User: The target is a DUF493 domain-containing protein from Flavobacteriales.

Target sequence: MEEFEGLKVQLEQTDFPQVYFFKFIVPNKNDNVARVSALYSSDTQVQMKPSSSGKFISMSAKQVMLSADEIISIYKKASAIEGIISL

Starting antibody Fv: VH: EVKLEESGGGLVQPGGSMKLSCAASGFSFGFHPMDWVRQSPEKGLEWVAEITDKADNYAIHYAESVKGRFTVSRDDSKSSVYLQMNSLRAEDTGIYYCSGAEFFYWGQGTLVTVSA VL: QVVLTQSPGIMSASPGEKVTITCSASSSVNYIYWFQQKPGTSPKLWIYSNDDRTSGVPARFRGSGSGTSYSLTISRMEAEDAATYYCQQVRNGIWTFGGGTKLEIK

Modelled complex:
């Protein structure tokens, strides 16, 4: 909860609904691609690109978000993925 | 609020030794490679060493210019990475940065001066 | 080990000008990272995997290229873009940087 307080304050100063751009970097192992894709609604398109070393995958998505809490919920769920970088 | 903080730099004579430390916070340290990069006016940015994560068996690589003289290591329980520098030369002078997660995160650097 | 050669070493551009910085590799590489560095600060990863901007990087920055030839382009120069830019690649676990391009505002 304390971890996302600054982001929440910043987001609450913006208008909703808004298109939010999510970027995550995950280790290229196991089902991490599927786990990140599951953070989004089923009609959200996810773009993927390997890192220069091939050891990580960059995953980008744009999704309409209805509130700051909804955005923070995605970041909280993403944080459960081991080795994730949230951009 | 990722933070990487280097320490241990200073003045050292040629042939001497020095150990740099980098303390990390704000990200899943144990799941990412950690790198040392140095910078001098003469050479710009120069990658020095990498130690990878546990899933990659802590693989280690060195730049040819430091191989045999420098040793990189990490302690995941302390979220720290280290660079032991031996047989230092004048050309090793520079600002040494700790960098993590394939260069997404950087510290502010610590100055190493190798001079008689 | 792959050598990256950046060109030019130093250049100046007026506000609004298109800027192109090149990075040539001694052998074919799959992906290039680009870094921006301003005086007195640490480098920042600016473009990863050839053409992906990191968070906060303006859309006027675009990476392109393949094989041995890569470019960083600024469609319209802004004063805040004055910095040194470095390219970087990895081969067999060995990372190398280019020599850098110092971009100044006229």
């Amino acid at each position: 909860m304390e971890e996302f307080e600054g982001l929440k304050v910043q987001l609450e100063q913006t208008d909703f609904p808004q298109v939010y751009f999510f970027k995550f970097i995950v280790p290229n192992k196991n089902d991490n691609v599927a786990r990140v894709s599951a953070l989004y609604s089923s009609d959200t398109q996810v773009q993927m690109k390997p890192s220069s070393s091939g050891k990580f995958i960059s995953m980008s998505a744009k999704q309409v978000m209805l509130s700051a809490d909804e955005i923070i919920s995605i970041y909280k769920k993403a944080s459960a993925i081991e080795g994730i970088i949230s951009l | 609020e990722v933070k990487l903080e280097e320490s241990g730099g200073g003045l050292v004579q040629p042939g001497g030794s020095m150990k740099l430390s980098c303390a990390a916070s704000g990200f899943s340290f144990g799941f990412h490679p950690m790198d040392w990069v140095r910078q001098s006016p003469e050479k710009g940015l120069e990658w020095v060493a990498e130690i990878t994560d546990k899933a990659d068996n802590y693989a280690i690589h060195y730049a040819e210019s430091v191989k045999g003289r420098f040793t990189v290591s990490r302690d995941d329980s302390k979220s720290s990475v280290y660079l032991q520098m031996n047989s230092l030369r004048a050309e090793d002078t520079g600002i040494y940065y700790c960098s993590g997660a394939e260069f997404f995160y950087w510290g502010q650097g610590t100055l190493v001066t190798v001079s008689a | 080990q792959v050598v990256l050669t950046q060109s030019p070493g130093i250049m100046s551009a007026s506000p609004g000008e298109k800027v192109t910085i090149t990075c040539s590799a001694s052998s074919s590489v799959n992906y290039i990272y680009w870094f921006q560095q301003k005086p007195g600060t640490s480098p920042k990863l600016w473009i990863y995997s050839n053409d992906d901007r990191t968070s906060g990087v303006p859309a006027r920055f675009r990476g392109s290229g393949s094989g041995t030839s890569y470019s960083l382009t600024i469609s319209r120069m802004e004063a805040e873009d004055a910095a040194t830019y470095y390219c970087q690649q990895v081969r067999n676990g060995i990372w190398t940087f280019g020599g850098g391009t110092k971009l100044e505002i006229k």

Model: All structures and binding effects here are computational predictions, with no experimental measurements behind them.

User: Numbering each chain sequentially, what happens with heavy-chain Tyr105→Met plus light-chain Ser49→Trp?

Model: This mutant is less likely to bind, by the model. Neither it nor the starting design has a reliable placement on the target, so contacts cannot explain the difference. The starting design remains the parent sequence.

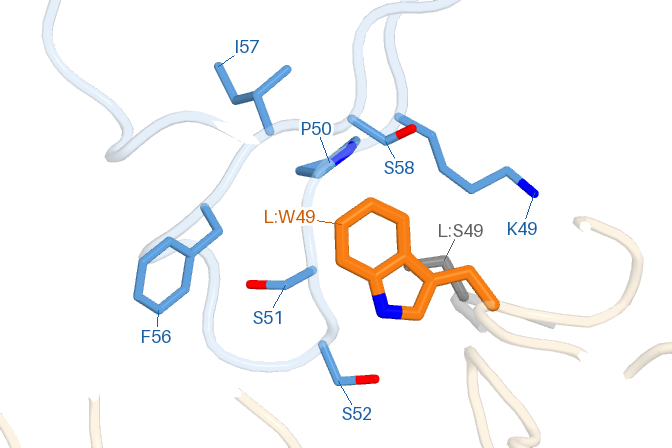
Light-chain Ser49→Trp, with the old side chain in gray, the new one in orange, and target residues, including Lys49, Pro50 and Phe56, in blue. Only one of the repeated predictions is pictured each time, with dashes for its possible hydrogen bonds; some don't hold up in repeat predictions, and the text doesn't count them.

User: What about heavy-chain Ser28→Asp?

Model: The modelled interaction gets stronger. With serine at this CDR-H1 position, the antibody's placement is uncertain. Aspartate rests against target Gly83 and hydrogen-bonds to its backbone, which may help anchor the loop, since glycine leaves its backbone accessible. This mutant becomes the parent sequence.

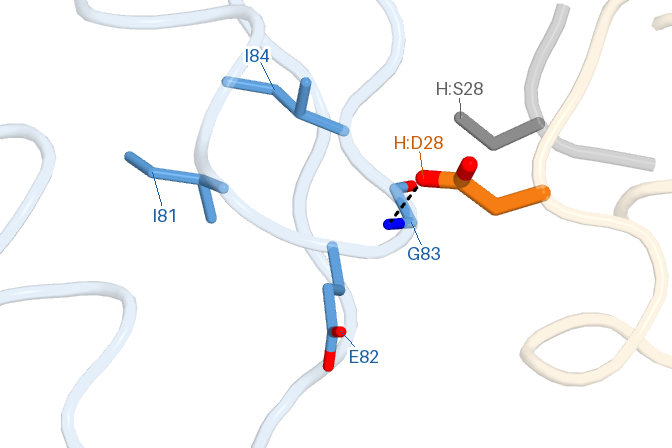
Heavy-chain Ser28→Asp with target residues Ile81 through Ile84.

User: And light-chain Val90→Tyr?

Model: It is predicted to be helpful and is carried forward. Both valine and tyrosine at this CDR-L3 position lie against target Ser52 and Ser53. The partners are unchanged, but the broader ring may cover this loop of small residues more fully.

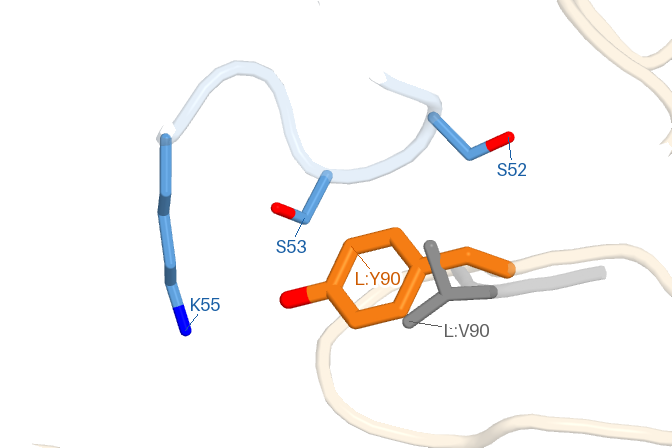
Light-chain Val90→Tyr with target Ser52, Ser53 and Lys55.

User: How does heavy-chain His32→Asn fare?

Model: The modelled interaction gets much weaker. In CDR-H1, histidine packs against target Phe56, Gly83 and Ile85 and hydrogen-bonds to the Gly83 backbone. Asparagine only grazes Phe56 and Gly83, suggesting that a smaller polar group cannot fill in for the ring. A new salt bridge from light-chain Asp52 to target Lys23 does not compensate, so histidine stays.

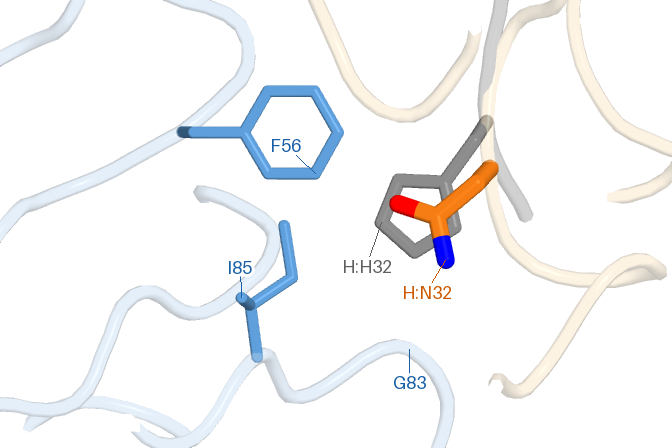
Heavy-chain His32→Asn with target Phe56, Gly83 and Ile85.

User: Suppose heavy-chain Phe31→Leu comes with light-chain Asp52→Asn and Ser55→Asn?

Model: That mutant is far less likely to bind, by the model, and is dropped. In the parent sequence, heavy-chain Phe31 lies against target Glu82 and Gly83. In CDR-L2, Asp52 forms a salt bridge with target Lys49, and Ser55 brushes target Leu87. The mutant has no dependable binding position. Losing the ring or the charge could matter, but the replacements cannot be separated.

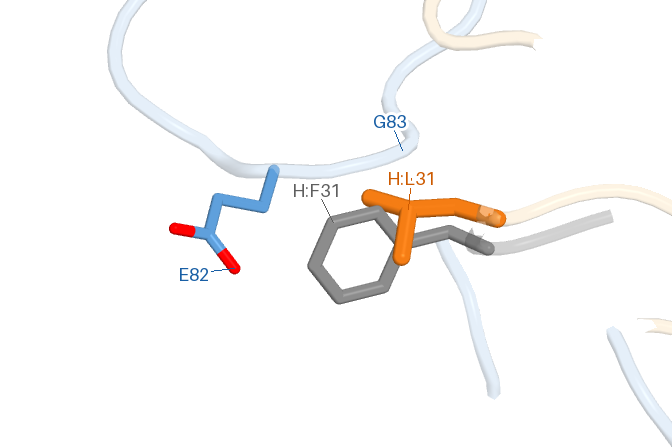
Heavy-chain Phe31→Leu with target Glu82 and Gly83.

User: What does light-chain Asn30→Lys do?

Model: It is predicted to be harmless, with no clear gain. Neither residue at this CDR-L1 position keeps a lasting contact with the target, which probably explains the indifference. The parent sequence keeps asparagine.

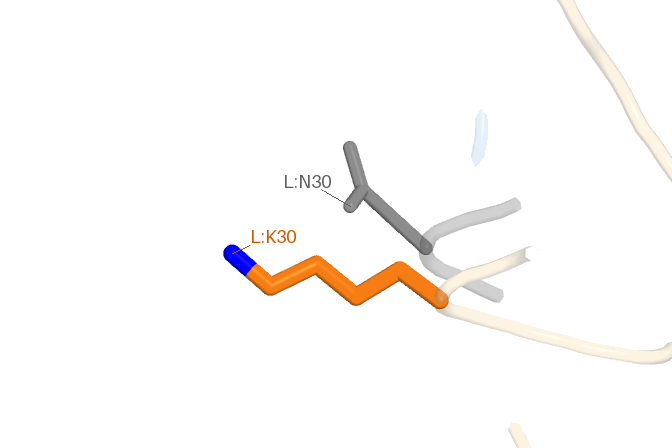
Light-chain Asn30→Lys, with no target residue near enough to be drawn.

User: How about heavy-chain Asp56→Val with light-chain Tyr31→Lys?

Model: The pair is predicted to be very harmful and is discarded. Heavy-chain Asp56, in CDR-H2, forms a salt bridge with target Lys55, while light-chain Tyr31, in CDR-L1, rests on target Lys49, Pro50 and Ser52. The mutant can no longer be placed reliably. Removing an acid and adding a positive charge near target lysines may both hurt, though their shares are unknown.

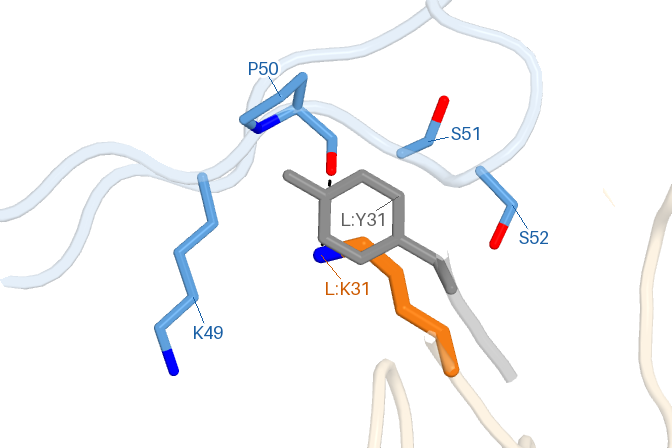
Light-chain Tyr31→Lys with target Lys49, Pro50, Ser51 and Ser52.

User: And Tyr31→Leu with Tyr90→Phe, both in the light chain?

Model: The modelled interaction gets weaker, so both tyrosines stay. Leucine touches target Ser51 and Ser52 but gives up the tyrosine's contacts with Lys49 and Pro50. Phenylalanine keeps the packing against target Ser52 and Ser53. That points tentatively to position 31, although the missing hydroxyl at 90 could also contribute.

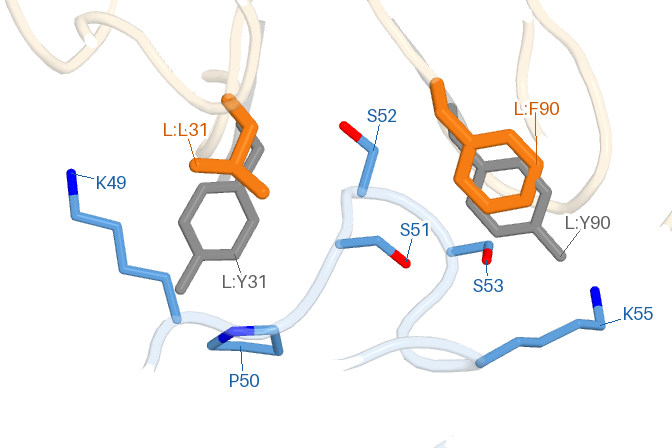
Light-chain Tyr31→Leu and Tyr90→Phe with target Lys49 through Ser53 and Lys55.

User: What comes of heavy-chain Tyr105→Glu?

Model: By the model, this mutant is less likely to bind. The CDR-H3 tyrosine packs against target Ile85, whereas glutamate makes no persistent contact, plausibly because a charged group suits that hydrophobic surface poorly. Heavy-chain Ala101 now packs against Ile85, but that is not enough, and tyrosine is retained.

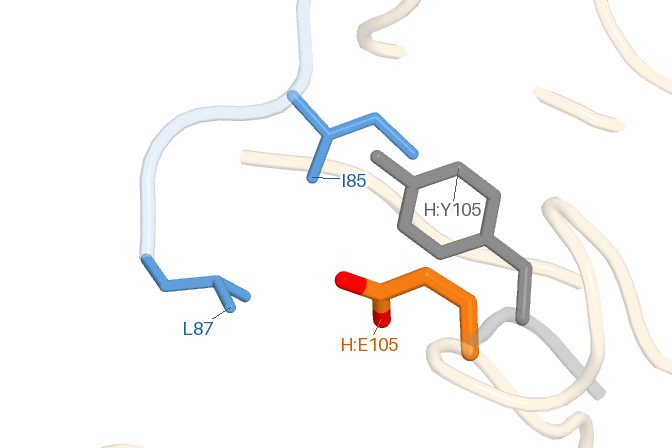
Heavy-chain Tyr105→Glu with target Ile85 and Leu87.

User: What if the heavy chain takes Phe31→Arg and Pro33→Ile?

Model: The modelled interaction gets far weaker. In the parent sequence's CDR-H1, Phe31 covers target Glu82 and Gly83, and Pro33 meets target Phe56. The mutant has no trustworthy placement, even though arginine could in principle pair with Glu82. Loss of the ring, of proline's rigidity, or of both may be responsible. Neither replacement is kept.

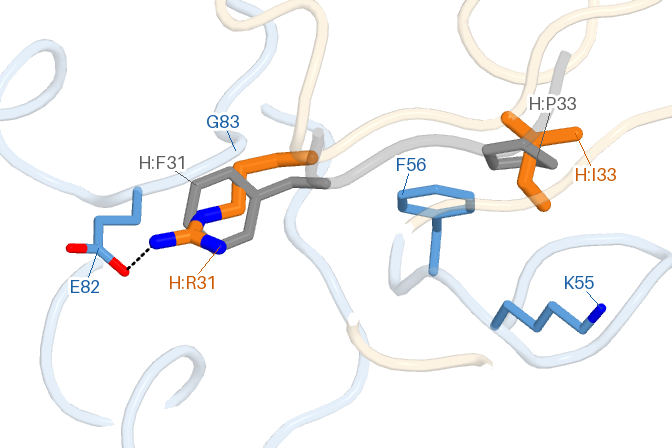
Heavy-chain Phe31→Arg and Pro33→Ile with target Lys55, Phe56, Glu82 and Gly83.

User: And heavy-chain Ala101→Gly with light-chain Arg53→Gln?

Model: Together they are predicted to be helpful, giving a new parent sequence. In CDR-H3, glycine skims target Ile85 just as alanine does. In CDR-L2, glutamine keeps arginine's backbone hydrogen bond to target Lys23. Meanwhile, light-chain Tyr31 and Asp51 lose their contacts with target Lys49, and light-chain Ser49 loses its hydrogen bond to the target Pro50 backbone. The contacts therefore do not explain the gain. Less positive charge near Lys23 is one possibility, but neither replacement appears alone.

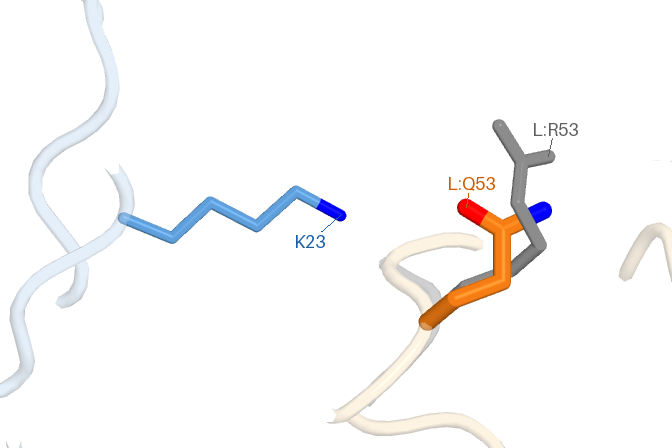
Light-chain Arg53→Gln with target Lys23.

User: What is the effect of heavy-chain Phe31→Tyr?

Model: The modelled interaction is essentially unchanged. Tyrosine preserves the packing against target Glu82 and Gly83 and adds a hydrogen bond to Glu82. That bond may only offset the hydroxyl's lost interactions with water. Phenylalanine stays.

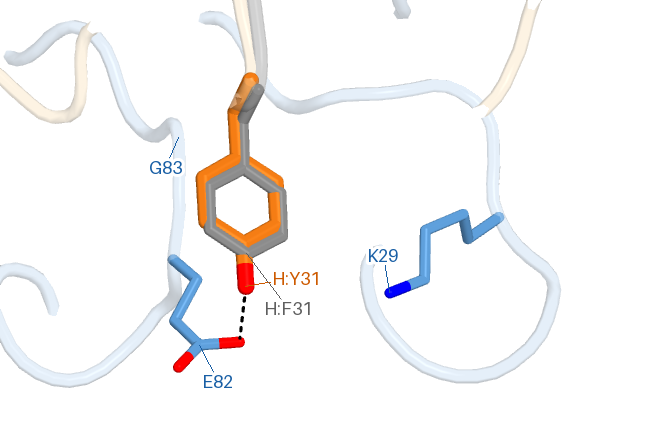
Heavy-chain Phe31→Tyr with target Lys29, Glu82 and Gly83.

User: How does heavy-chain Thr52→Asp do alongside light-chain Asn30→Lys and Asn50→Thr?

Model: This mutant is more likely to bind, by the model, and becomes the parent sequence. In CDR-H2, threonine's faint contact with target Lys55 turns into an aspartate salt bridge. Light-chain Lys30 now grazes target Pro50, Ser51 and Ser52, while light-chain position 50, in CDR-L2, has no stable contact with either side chain.

Nearby, light-chain Tyr31 trades target Pro50 for Lys49 and Ser51, and light-chain Tyr33 gains a hydrogen bond to target Ser52. Heavy-chain His32 loses its packing against target Phe56, as does light-chain Trp95 against target Ser52. The salt bridge is a plausible cause, since Asn30→Lys alone is neutral in an earlier parent sequence, but it is not isolated.

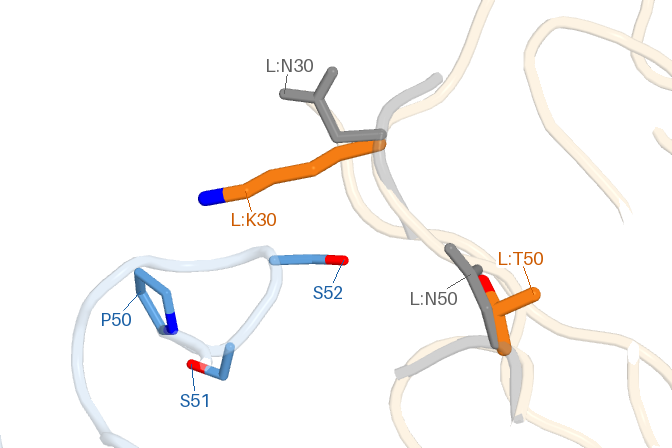
Light-chain Asn30→Lys and Asn50→Thr with target Pro50, Ser51 and Ser52.

User: What about heavy-chain Glu50→Tyr with light-chain Gln53→Asp?

Model: The combination is predicted to be harmful and is not adopted. The CDR-H2 glutamate forms a salt bridge with target Lys55, which tyrosine hardly reaches. Heavy-chain Asp56 picks up a bridge to that lysine, but heavy-chain Phe31 loses contact with target Gly83. Light-chain position 53 keeps its backbone hydrogen bond to target Lys23. The missing glutamate is the likelier cause, though either replacement could contribute.

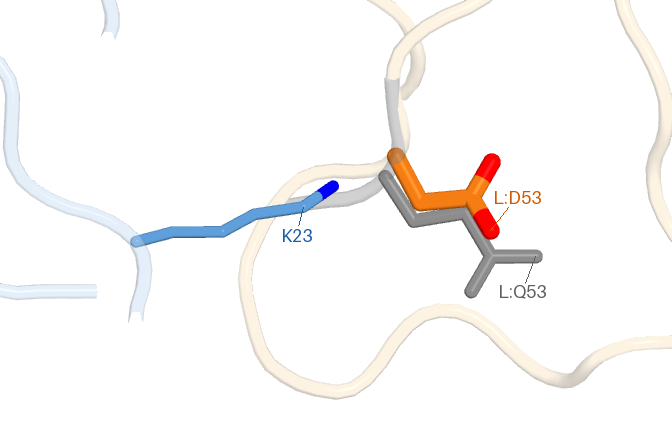
Light-chain Gln53→Asp with target Lys23.

User: And heavy-chain Tyr105→Ala with light-chain Ser55→Val?

Model: The modelled interaction gets much weaker, and the parent sequence stands. Alanine loses tyrosine's packing against target Ile85. Valine sits more firmly on target Leu87 than serine does, but light-chain Tyr48 loses its contact there, and light-chain Tyr33 loses its hydrogen bond to target Ser52. Heavy-chain His32 and light-chain Trp95 regain their packing without rescuing the mutant. The result fits a need for the ring at 105, as the glutamate mutant suggests, though valine may share the blame.

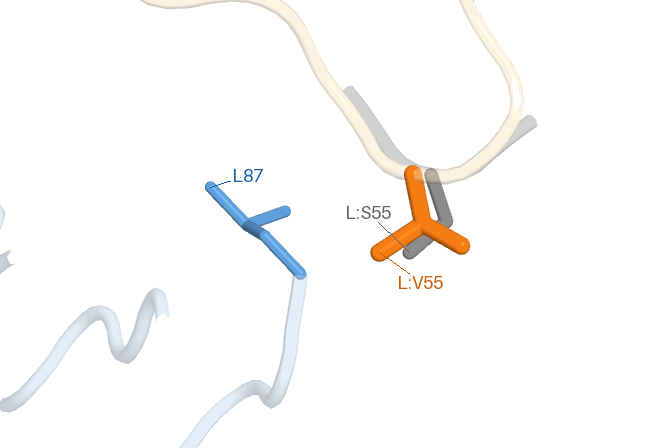
Light-chain Ser55→Val with target Leu87.

User: Which design is best overall?

Model: It combines heavy-chain Ser28→Asp, Thr52→Asp and Ala101→Gly with light-chain Asn30→Lys, Asn50→Thr, Arg53→Gln and Val90→Tyr. It is far more likely to bind than the starting design, by the model, and its interface is predicted with confidence.

Final sequence: VH: EVKLEESGGGLVQPGGSMKLSCAASGFDFGFHPMDWVRQSPEKGLEWVAEIDDKADNYAIHYAESVKGRFTVSRDDSKSSVYLQMNSLRAEDTGIYYCSGGEFFYWGQGTLVTVSA VL: QVVLTQSPGIMSASPGEKVTITCSASSSVKYIYWFQQKPGTSPKLWIYSTDDQTSGVPARFRGSGSGTSYSLTISRMEAEDAATYYCQQYRNGIWTFGGGTKLEIK

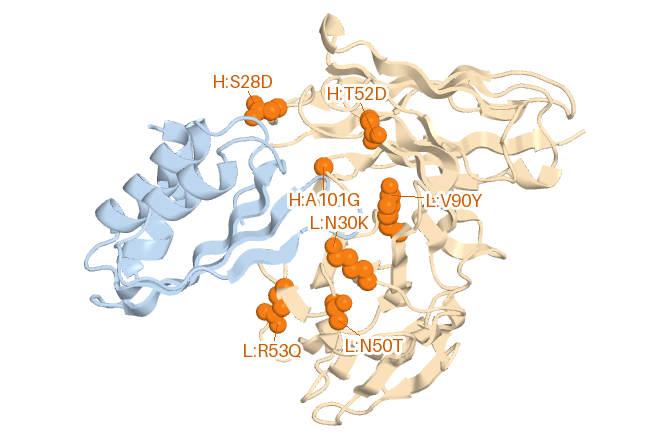
The whole final complex, with the target in pale blue, the antibody in pale orange, and side chains that differ from the start as orange spheres.

User: So what does this target want from a binder?

Model: The predictions favor acids facing its lysines: heavy-chain Glu50 and Asp52 at target Lys55, and light-chain Asp51 and Asp52 at target Lys49. Around target Glu82 and Gly83, they favor heavy-chain Asp28 and His32 for hydrogen bonds to the Gly83 backbone, with phenylalanine or tyrosine at heavy-chain 31.

Aromatic side chains cover the target's hydrophobic Ile25, Ile85 and Leu87, through heavy-chain Phe104 and Tyr105 and light-chain framework Tyr48, while heavy-chain Pro33 meets target Phe56. The target's Ser51 to Ser53 loop takes light-chain Tyr31, Tyr33 and Tyr90, plus hydrogen bonds from heavy-chain Glu102. Several of these roles rest on the modelled structure alone.

The predictions most directly disfavor asparagine at heavy-chain 32 and glutamate at heavy-chain 105. The combined mutants also suggest avoiding the loss of acids near the target's lysines, or of rings at position 31 in either chain.